User: The target is rubrerythrin from Caldanaerobius, and the binder is a nanobody.

Target sequence: MTEYYDFISKVYYALIDEAKAIKSYNVLLKMAPEEDIEIIKSIIEDEEKHYRYFLSMYMSMTYQAPPMFEIEVHLADEYADALEDALNDELGAAKYYMQILLLAPNMYYKERIHSIIVDEQIHATKLEHVYVKED

Starting nanobody: QVQLVESGGALVQPGGSLRLSCAASGFTYSLPVVRWYRQAPGKEREWVAGMLLSSGYISYEDSVKGRFTISRDDARNTVYLQMNSLKPEDTAVYYCNVRDGKIYWGQGTQVTVSS

Modelled complex:
Amino acid sequence: MTEYYDFISKVYYALIDEAKAIKSYNVLLKMAPEEDIEIIKSIIEDEEKHYRYFLSMYMSMTYQAPPMFEIEVHLADEYADALEDALNDELGAAKYYMQILLLAPNMYYKERIHSIIVDEQIHATKLEHVYVKED
Amino acid sequence: QVQLVESGGALVQPGGSLRLSCAASGFTYSLPVVRWYRQAPGKEREWVAGMLLSSGYISYEDSVKGRFTISRDDARNTVYLQMNSLKPEDTAVYYCNVRDGKIYWGQGTQVTVSS
């Protein structure tokens, strides 16, 4: 009983985290110089995919839509500082999603969550590339 | 406070090699970046290469890829720029730059590639 509810609670947090990431990256995109736009867009596409995966897991296991939530994001004023925050968030998300993976009830969910973790690590590398060059 | 000292600039022949050093210490943030910039006379300062010290991630400007190598010696708190196959267009003042919350600039070291 506790493992089922622990998994569902973590998936719900992941939904909120992914929704926050999507909104944050869309704000970051408006701050970005032209050379960074395609990289940031590729990350947004992945985060939208991740949201759909976690939503599907939540609804399949609970037979309900997740409780409504509101997302408010506040990025740092400077682009480089916002990039630093995004990089830290990606590393944190990868670490947290590993906890969800360990609780996943079947191989299909484990494989899907593993693919999300790989994407978060790829995002961190993309952000490192952008961050190292940014003044 | 970040402490930052660069050195190694010299006059070299085309095709030659040179190693620049940036001794940098006093980092207080989790994501310190050490970079190399250069500025030729009458031109804008341009980014050359950078290293994120926490992960070891390295990136190069396209015109120096394969010729320049950034590396570090953690025991000496020093980042190096090994420059090989030098060309006259590499002539510039080379600056070490550190991002550790704030940006810190070195005073520059002159590299001259001439026959």

Where is the site?

Model: It lies on the target's helical stretches A80 to L91 and E128 to V132, plus loop residue E78 and the tail, K133 to D135. Numbering is sequential along each chain, with no antibody scheme. All structures and binding effects here are computed, not measured.

User: The first trial combines L31F in the binder's CDR1 with R99K and I103R in CDR3. L31 rests against target E84, L87 and Y131, R99 meets Y131 and hydrogen-bonds to the D135 backbone, and I103 touches D135. What do these swaps do to affinity?

Model: They raise predicted affinity, making this the current lead. F31 lies against target E84, L87, N88 and L91. K99 touches A80 and forms salt bridges with D81 and E84, while R103 pairs with E78, though binder R35 loses its salt bridge to D135. Positive charge probably suits this acidic patch, but no swap can be credited alone.

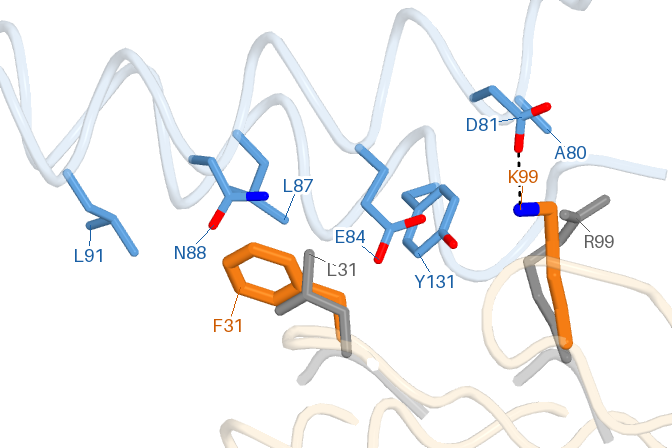
L31F and R99K near target D81, E84, L87 and L91, with old side chains gray, new ones orange and target residues blue. Only one of the repeated predictions is pictured each time, with dashes for its possible hydrogen bonds; the text goes by what most predictions agree on, which may be fewer bonds.

User: Binder S30 only grazes target E84 and N88. Is S30W a favorable change?

Model: No, it is predicted to be strongly unfavorable, and no reliable pose emerges. Tryptophan may be too bulky here.

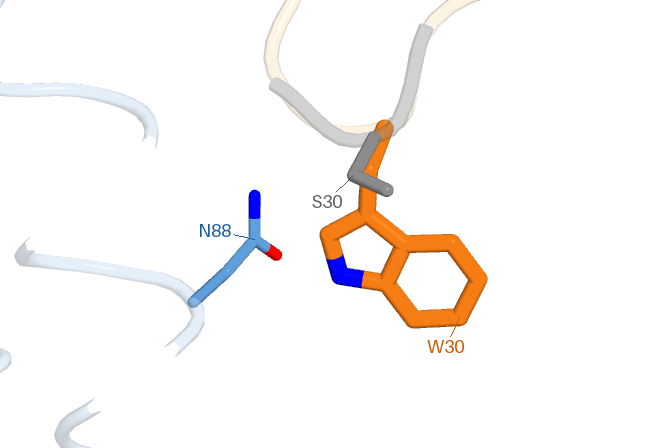
S30W beside target N88.

User: Next come V33Y, R35K and Y57F. Binder V33 touches target V132, R35 hydrogen-bonds to the backbone of Y131, V132 and E134, and Y57 leans on H129 and V132. Is this variant worse than the current lead?

Model: Yes, its predicted binding is far worse. Without a dependable pose, the loss cannot be traced to one swap.

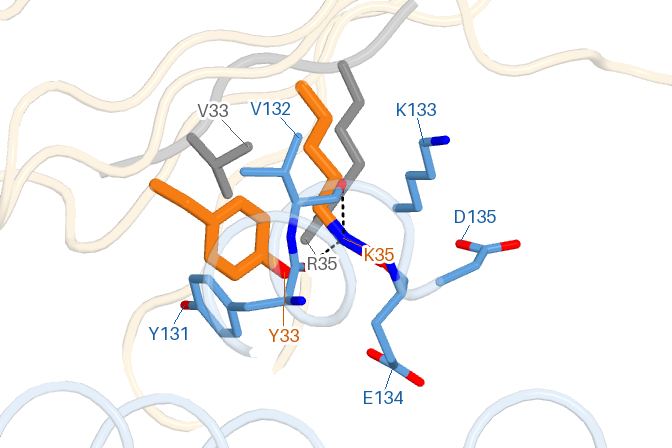
R35K and V33Y near target Y131 to D135.

User: Would S30N, replacing that serine at the fringe of target E84 and N88, outcompete the current lead?

Model: Plausibly, yes: it is predicted to bind better and is carried forward. N30 hydrogen-bonds to target N88, probably because its amide reaches farther than serine's hydroxyl.

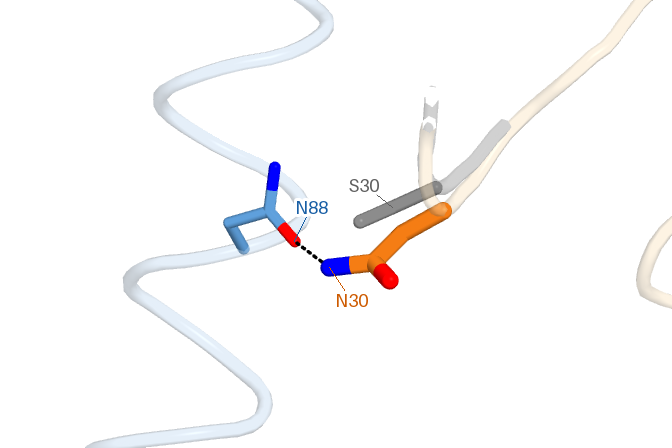
S30N beside target N88.

User: Binder Y29 skims target E84, and F31 covers E84, L87, N88 and L91. R35 now bonds to the Y131 backbone and pairs with D135. Do Y29W, F31M and R35F together weaken binding?

Model: Yes, the predicted weakening is large, and the binder cannot be placed with confidence. Phenylalanine cannot make arginine's polar bonds, although the other swaps may also matter.

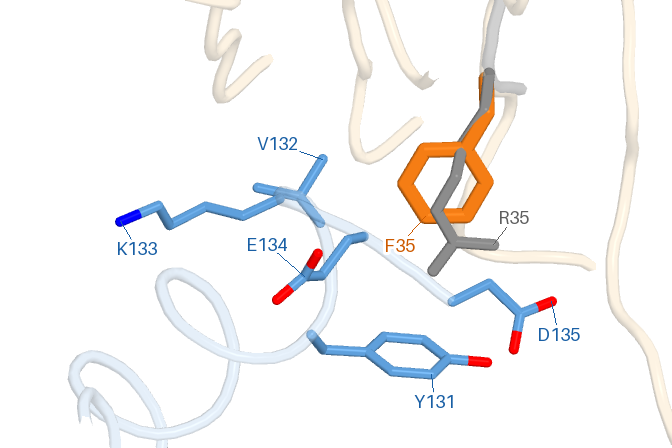
R35F, overlaid on the earlier pose, near target Y131 to D135.

User: Binder Y57, in CDR2, sits against target H129 and V132. Is binding lower or higher after Y57V?

Model: Much higher in the prediction, so this becomes the current lead. V57 touches the same residues. Elsewhere, binder F31 trades target E84 for Y131, K99 settles against D81, and R103 switches from E78 to D81. The smaller side chain may let the whole binder seat better.

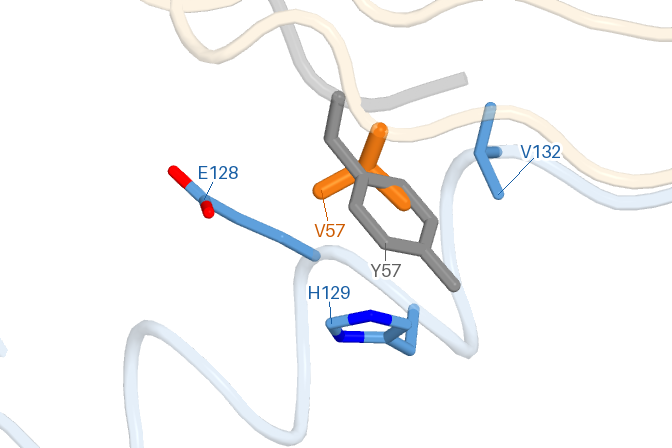
Y57V near target E128, H129 and V132.

User: Binder Y29 hardly reaches target E84. What does Y29W alone do to affinity?

Model: It lowers predicted affinity sharply. W29 still just brushes E84, but binder Y37 loses its bond to the target's D135 backbone, K99 eases off D81, and R103 moves from D81 to E78. The larger ring may disturb the fit indirectly.

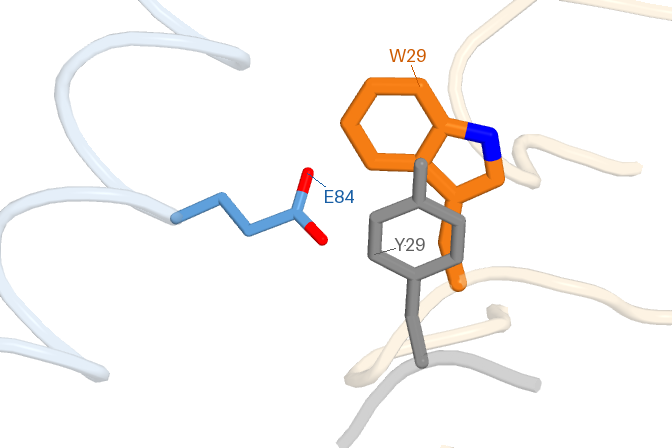
Y29W beside target E84.

User: Binder R35 hydrogen-bonds to the backbone of target Y131 and K133 and forms a salt bridge with D135. Is R35L favorable?

Model: No, it is computed to be very unfavorable. The binder adopts a different pose, with L35 against target E128 and H129. This suggests that arginine holds the binder in register with the tail.

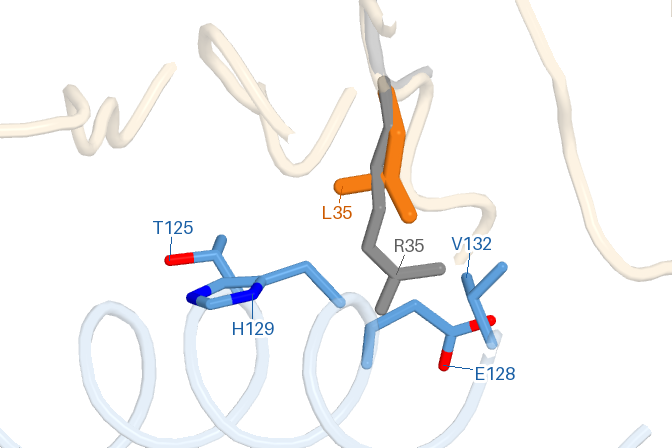
R35L near target E128, H129 and V132, with the old binder overlaid on the new pose.

User: Binder N30 hydrogen-bonds to target N88. Is the N30I variant worse than the current lead?

Model: Yes, its modelled binding is far worse. I30 makes only glancing contact with N88, and binder K99 sits less snugly against target D81. Isoleucine is similar in size to asparagine, so the missing hydrogen bond is the likely cause.

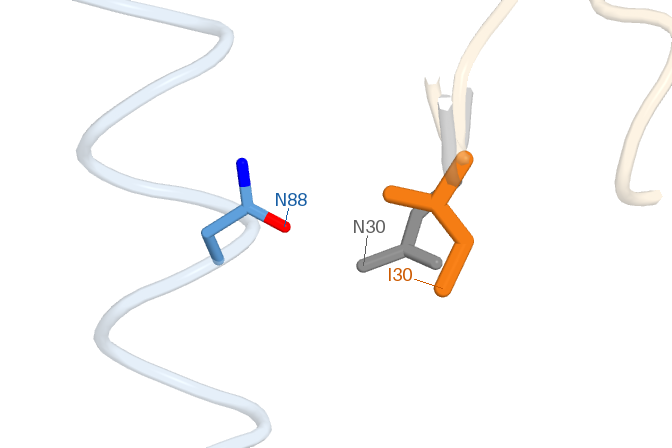
N30I beside target N88.

User: Now take Y29W, R35N and I58V. Binder Y29 and I58 graze target E84 and V132 respectively, while R35 holds Y131, K133 and D135. Would this variant outcompete the current lead?

Model: No, it is expected to lose by a wide margin, and its pose is uncertain. That fits the earlier losses at binder positions 29 and 35, but says little about I58V.

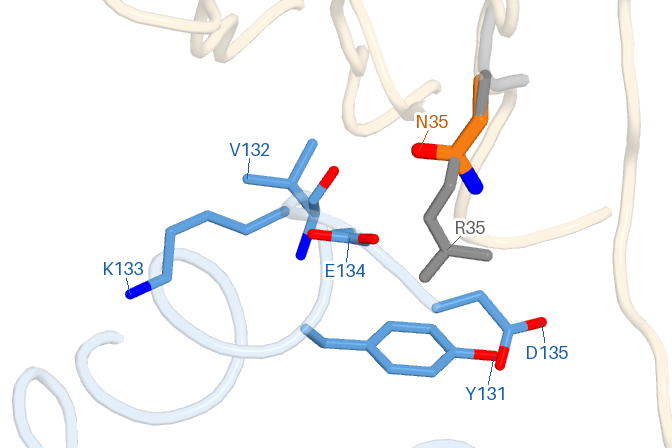
R35N, overlaid on the earlier pose, near target Y131 to D135.

User: Binder N30 bonds to target N88. K99 touches A80 and Y131 and pairs with D81 and E84, while R103 pairs with D81 and D135. Do N30R, K99R and R103L together weaken binding?

Model: Yes, severely in the prediction, with no trustworthy pose. Leucine cannot keep R103's salt bridges, which may be part of the reason.

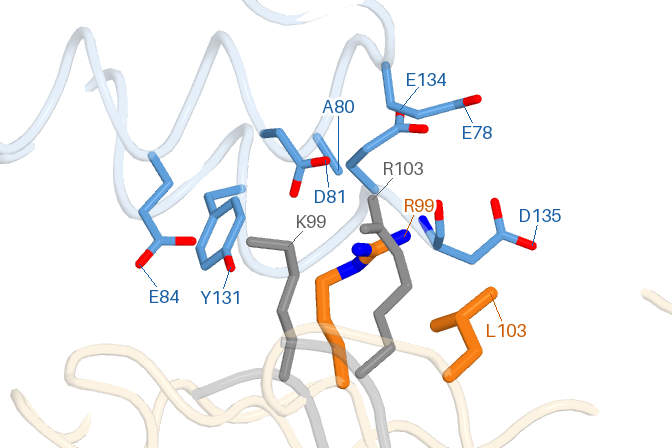
K99R and R103L near target D81, E84 and D135.

User: Binder G50 skims target V132, S59 skims V132 and K133, and R103 has those salt bridges. Is binding lower or higher after G50D, S59D and R103L?

Model: Predicted binding is much lower, and the placement is unresolved. Adding acids while removing a positive charge plausibly works against such an acidic site.

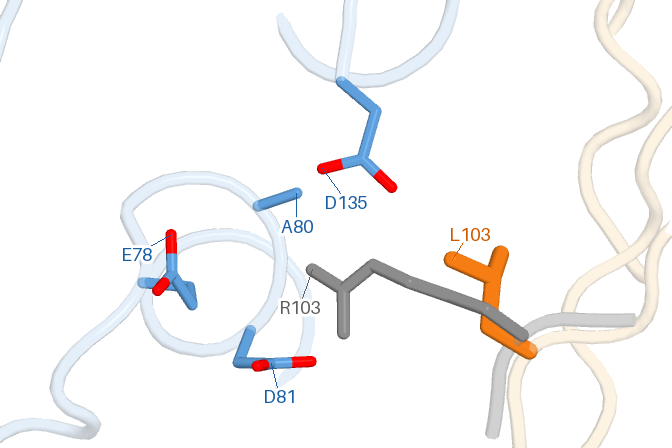
R103L, overlaid on the earlier pose, near target E78, D81 and D135.

User: Binder V57 contacts target H129 and V132, while K99 and R103 engage the acids D81, E84 and D135 between them. What do V57Y, K99R and R103N do to affinity?

Model: They greatly lower computed affinity, leaving no reliable pose. Undoing the helpful valine swap and removing R103's charge could both contribute.

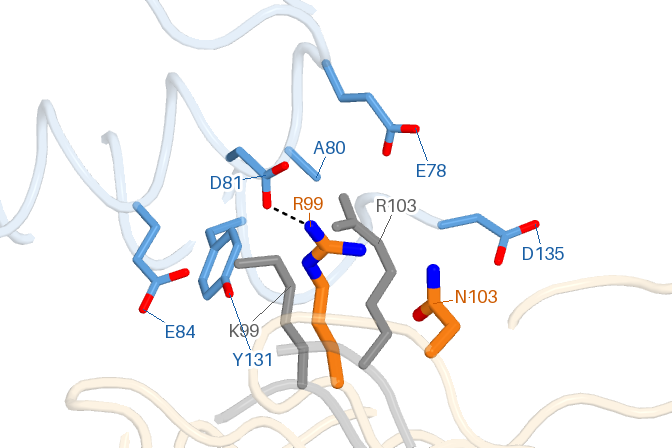
K99R and R103N near target D81, E84 and D135.

User: Is R35Q favorable? It replaces the arginine that bonds to the target's Y131 and K133 backbone and pairs with D135.

Model: No, the prediction is strongly unfavorable. Q35 hydrogen-bonds to the backbone of target V132 and E134, but the salt bridge is gone, and binder W47 loses contact with E134. Hydrogen bonding alone seems a poor substitute for arginine's charge and reach.

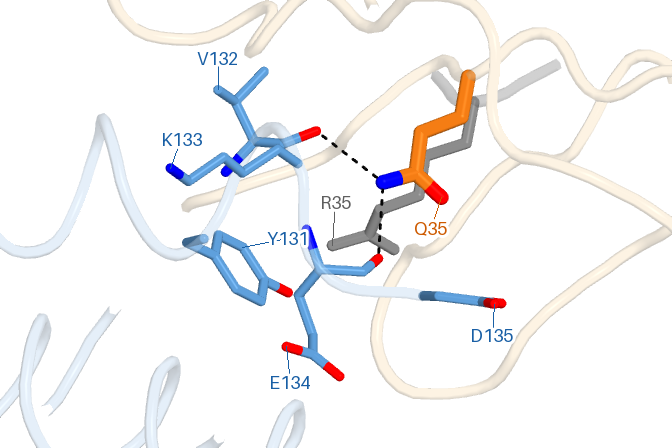
R35Q near target Y131 to D135.

User: Binder F31 covers target L87, N88, L91 and Y131, V57 meets H129 and V132, and K99 pairs with D81 and E84. Would a variant with F31Y, V57A and K99R outcompete the current lead?

Model: No, it is predicted to lose heavily. There is no dependable pose, so contacts cannot explain why.

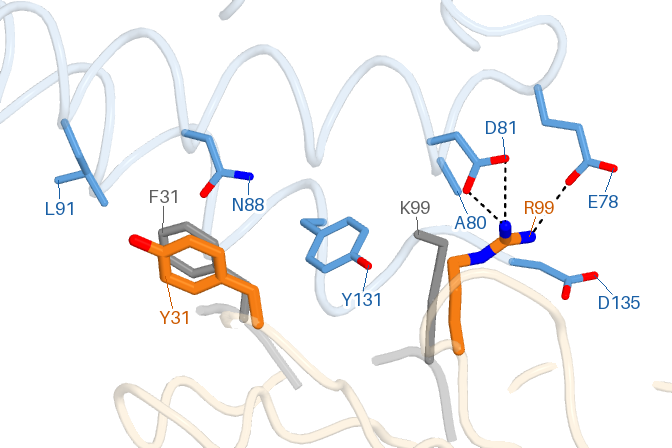
K99R and F31Y near target D81, N88, L91 and Y131.

User: Binder L52, in CDR2, rests on target E128, Y131 and V132. Does L52I weaken binding?

Model: No, predicted binding looks about the same, and the current lead keeps leucine. I52 touches the same residues, probably because the two side chains are alike in size and hydrophobicity.

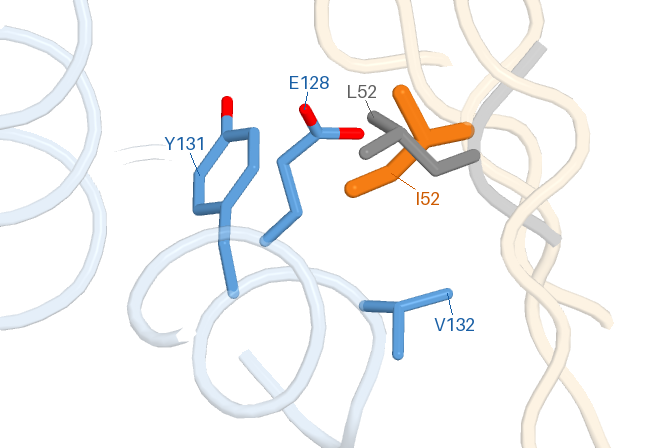
L52I near target E128, Y131 and V132.

User: Which design is best overall?

Model: The one carrying S30N, L31F, Y57V, R99K and I103R. It is predicted to bind far better than the start, with a confidently modelled interface.

Final sequence: QVQLVESGGALVQPGGSLRLSCAASGFTYNFPVVRWYRQAPGKEREWVAGMLLSSGVISYEDSVKGRFTISRDDARNTVYLQMNSLKPEDTAVYYCNVKDGKRYWGQGTQVTVSS

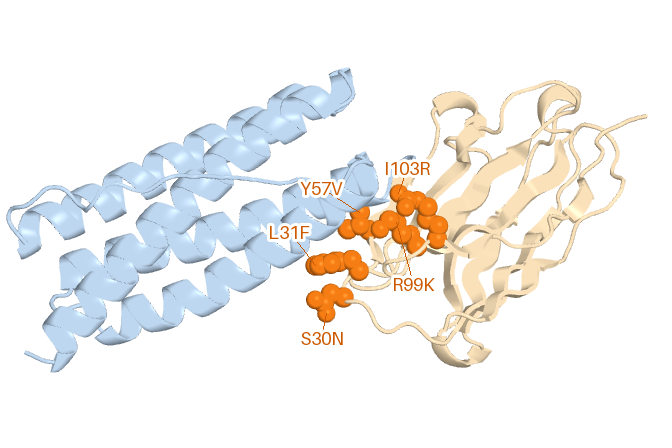
The final complex, with the target pale blue, the binder pale orange and side chains that differ from the start as orange spheres.

User: What does this target want from a binder?

Model: The predictions favor arginine at binder position 35 to hold the target's tail, asparagine at 30 to hydrogen-bond with N88, and a compact valine at 57 against H129 and V132. Single swaps support each of these. They also favor F31 on the target's L87, L91 and Y131 patch, with K99 and R103 facing D81, E84 and D135, though that evidence comes only from combined swaps.

Binder position 52 accepts leucine or isoleucine. V33, Y37, W47 and S55 complete the binder's modelled interface but are not tested individually.

The predictions argue against neutral replacements for R35, tryptophan at 29, tryptophan or isoleucine at 30, and tyrosine at 57. More tentatively, they disfavor removing positive charge or adding acids opposite this acidic surface.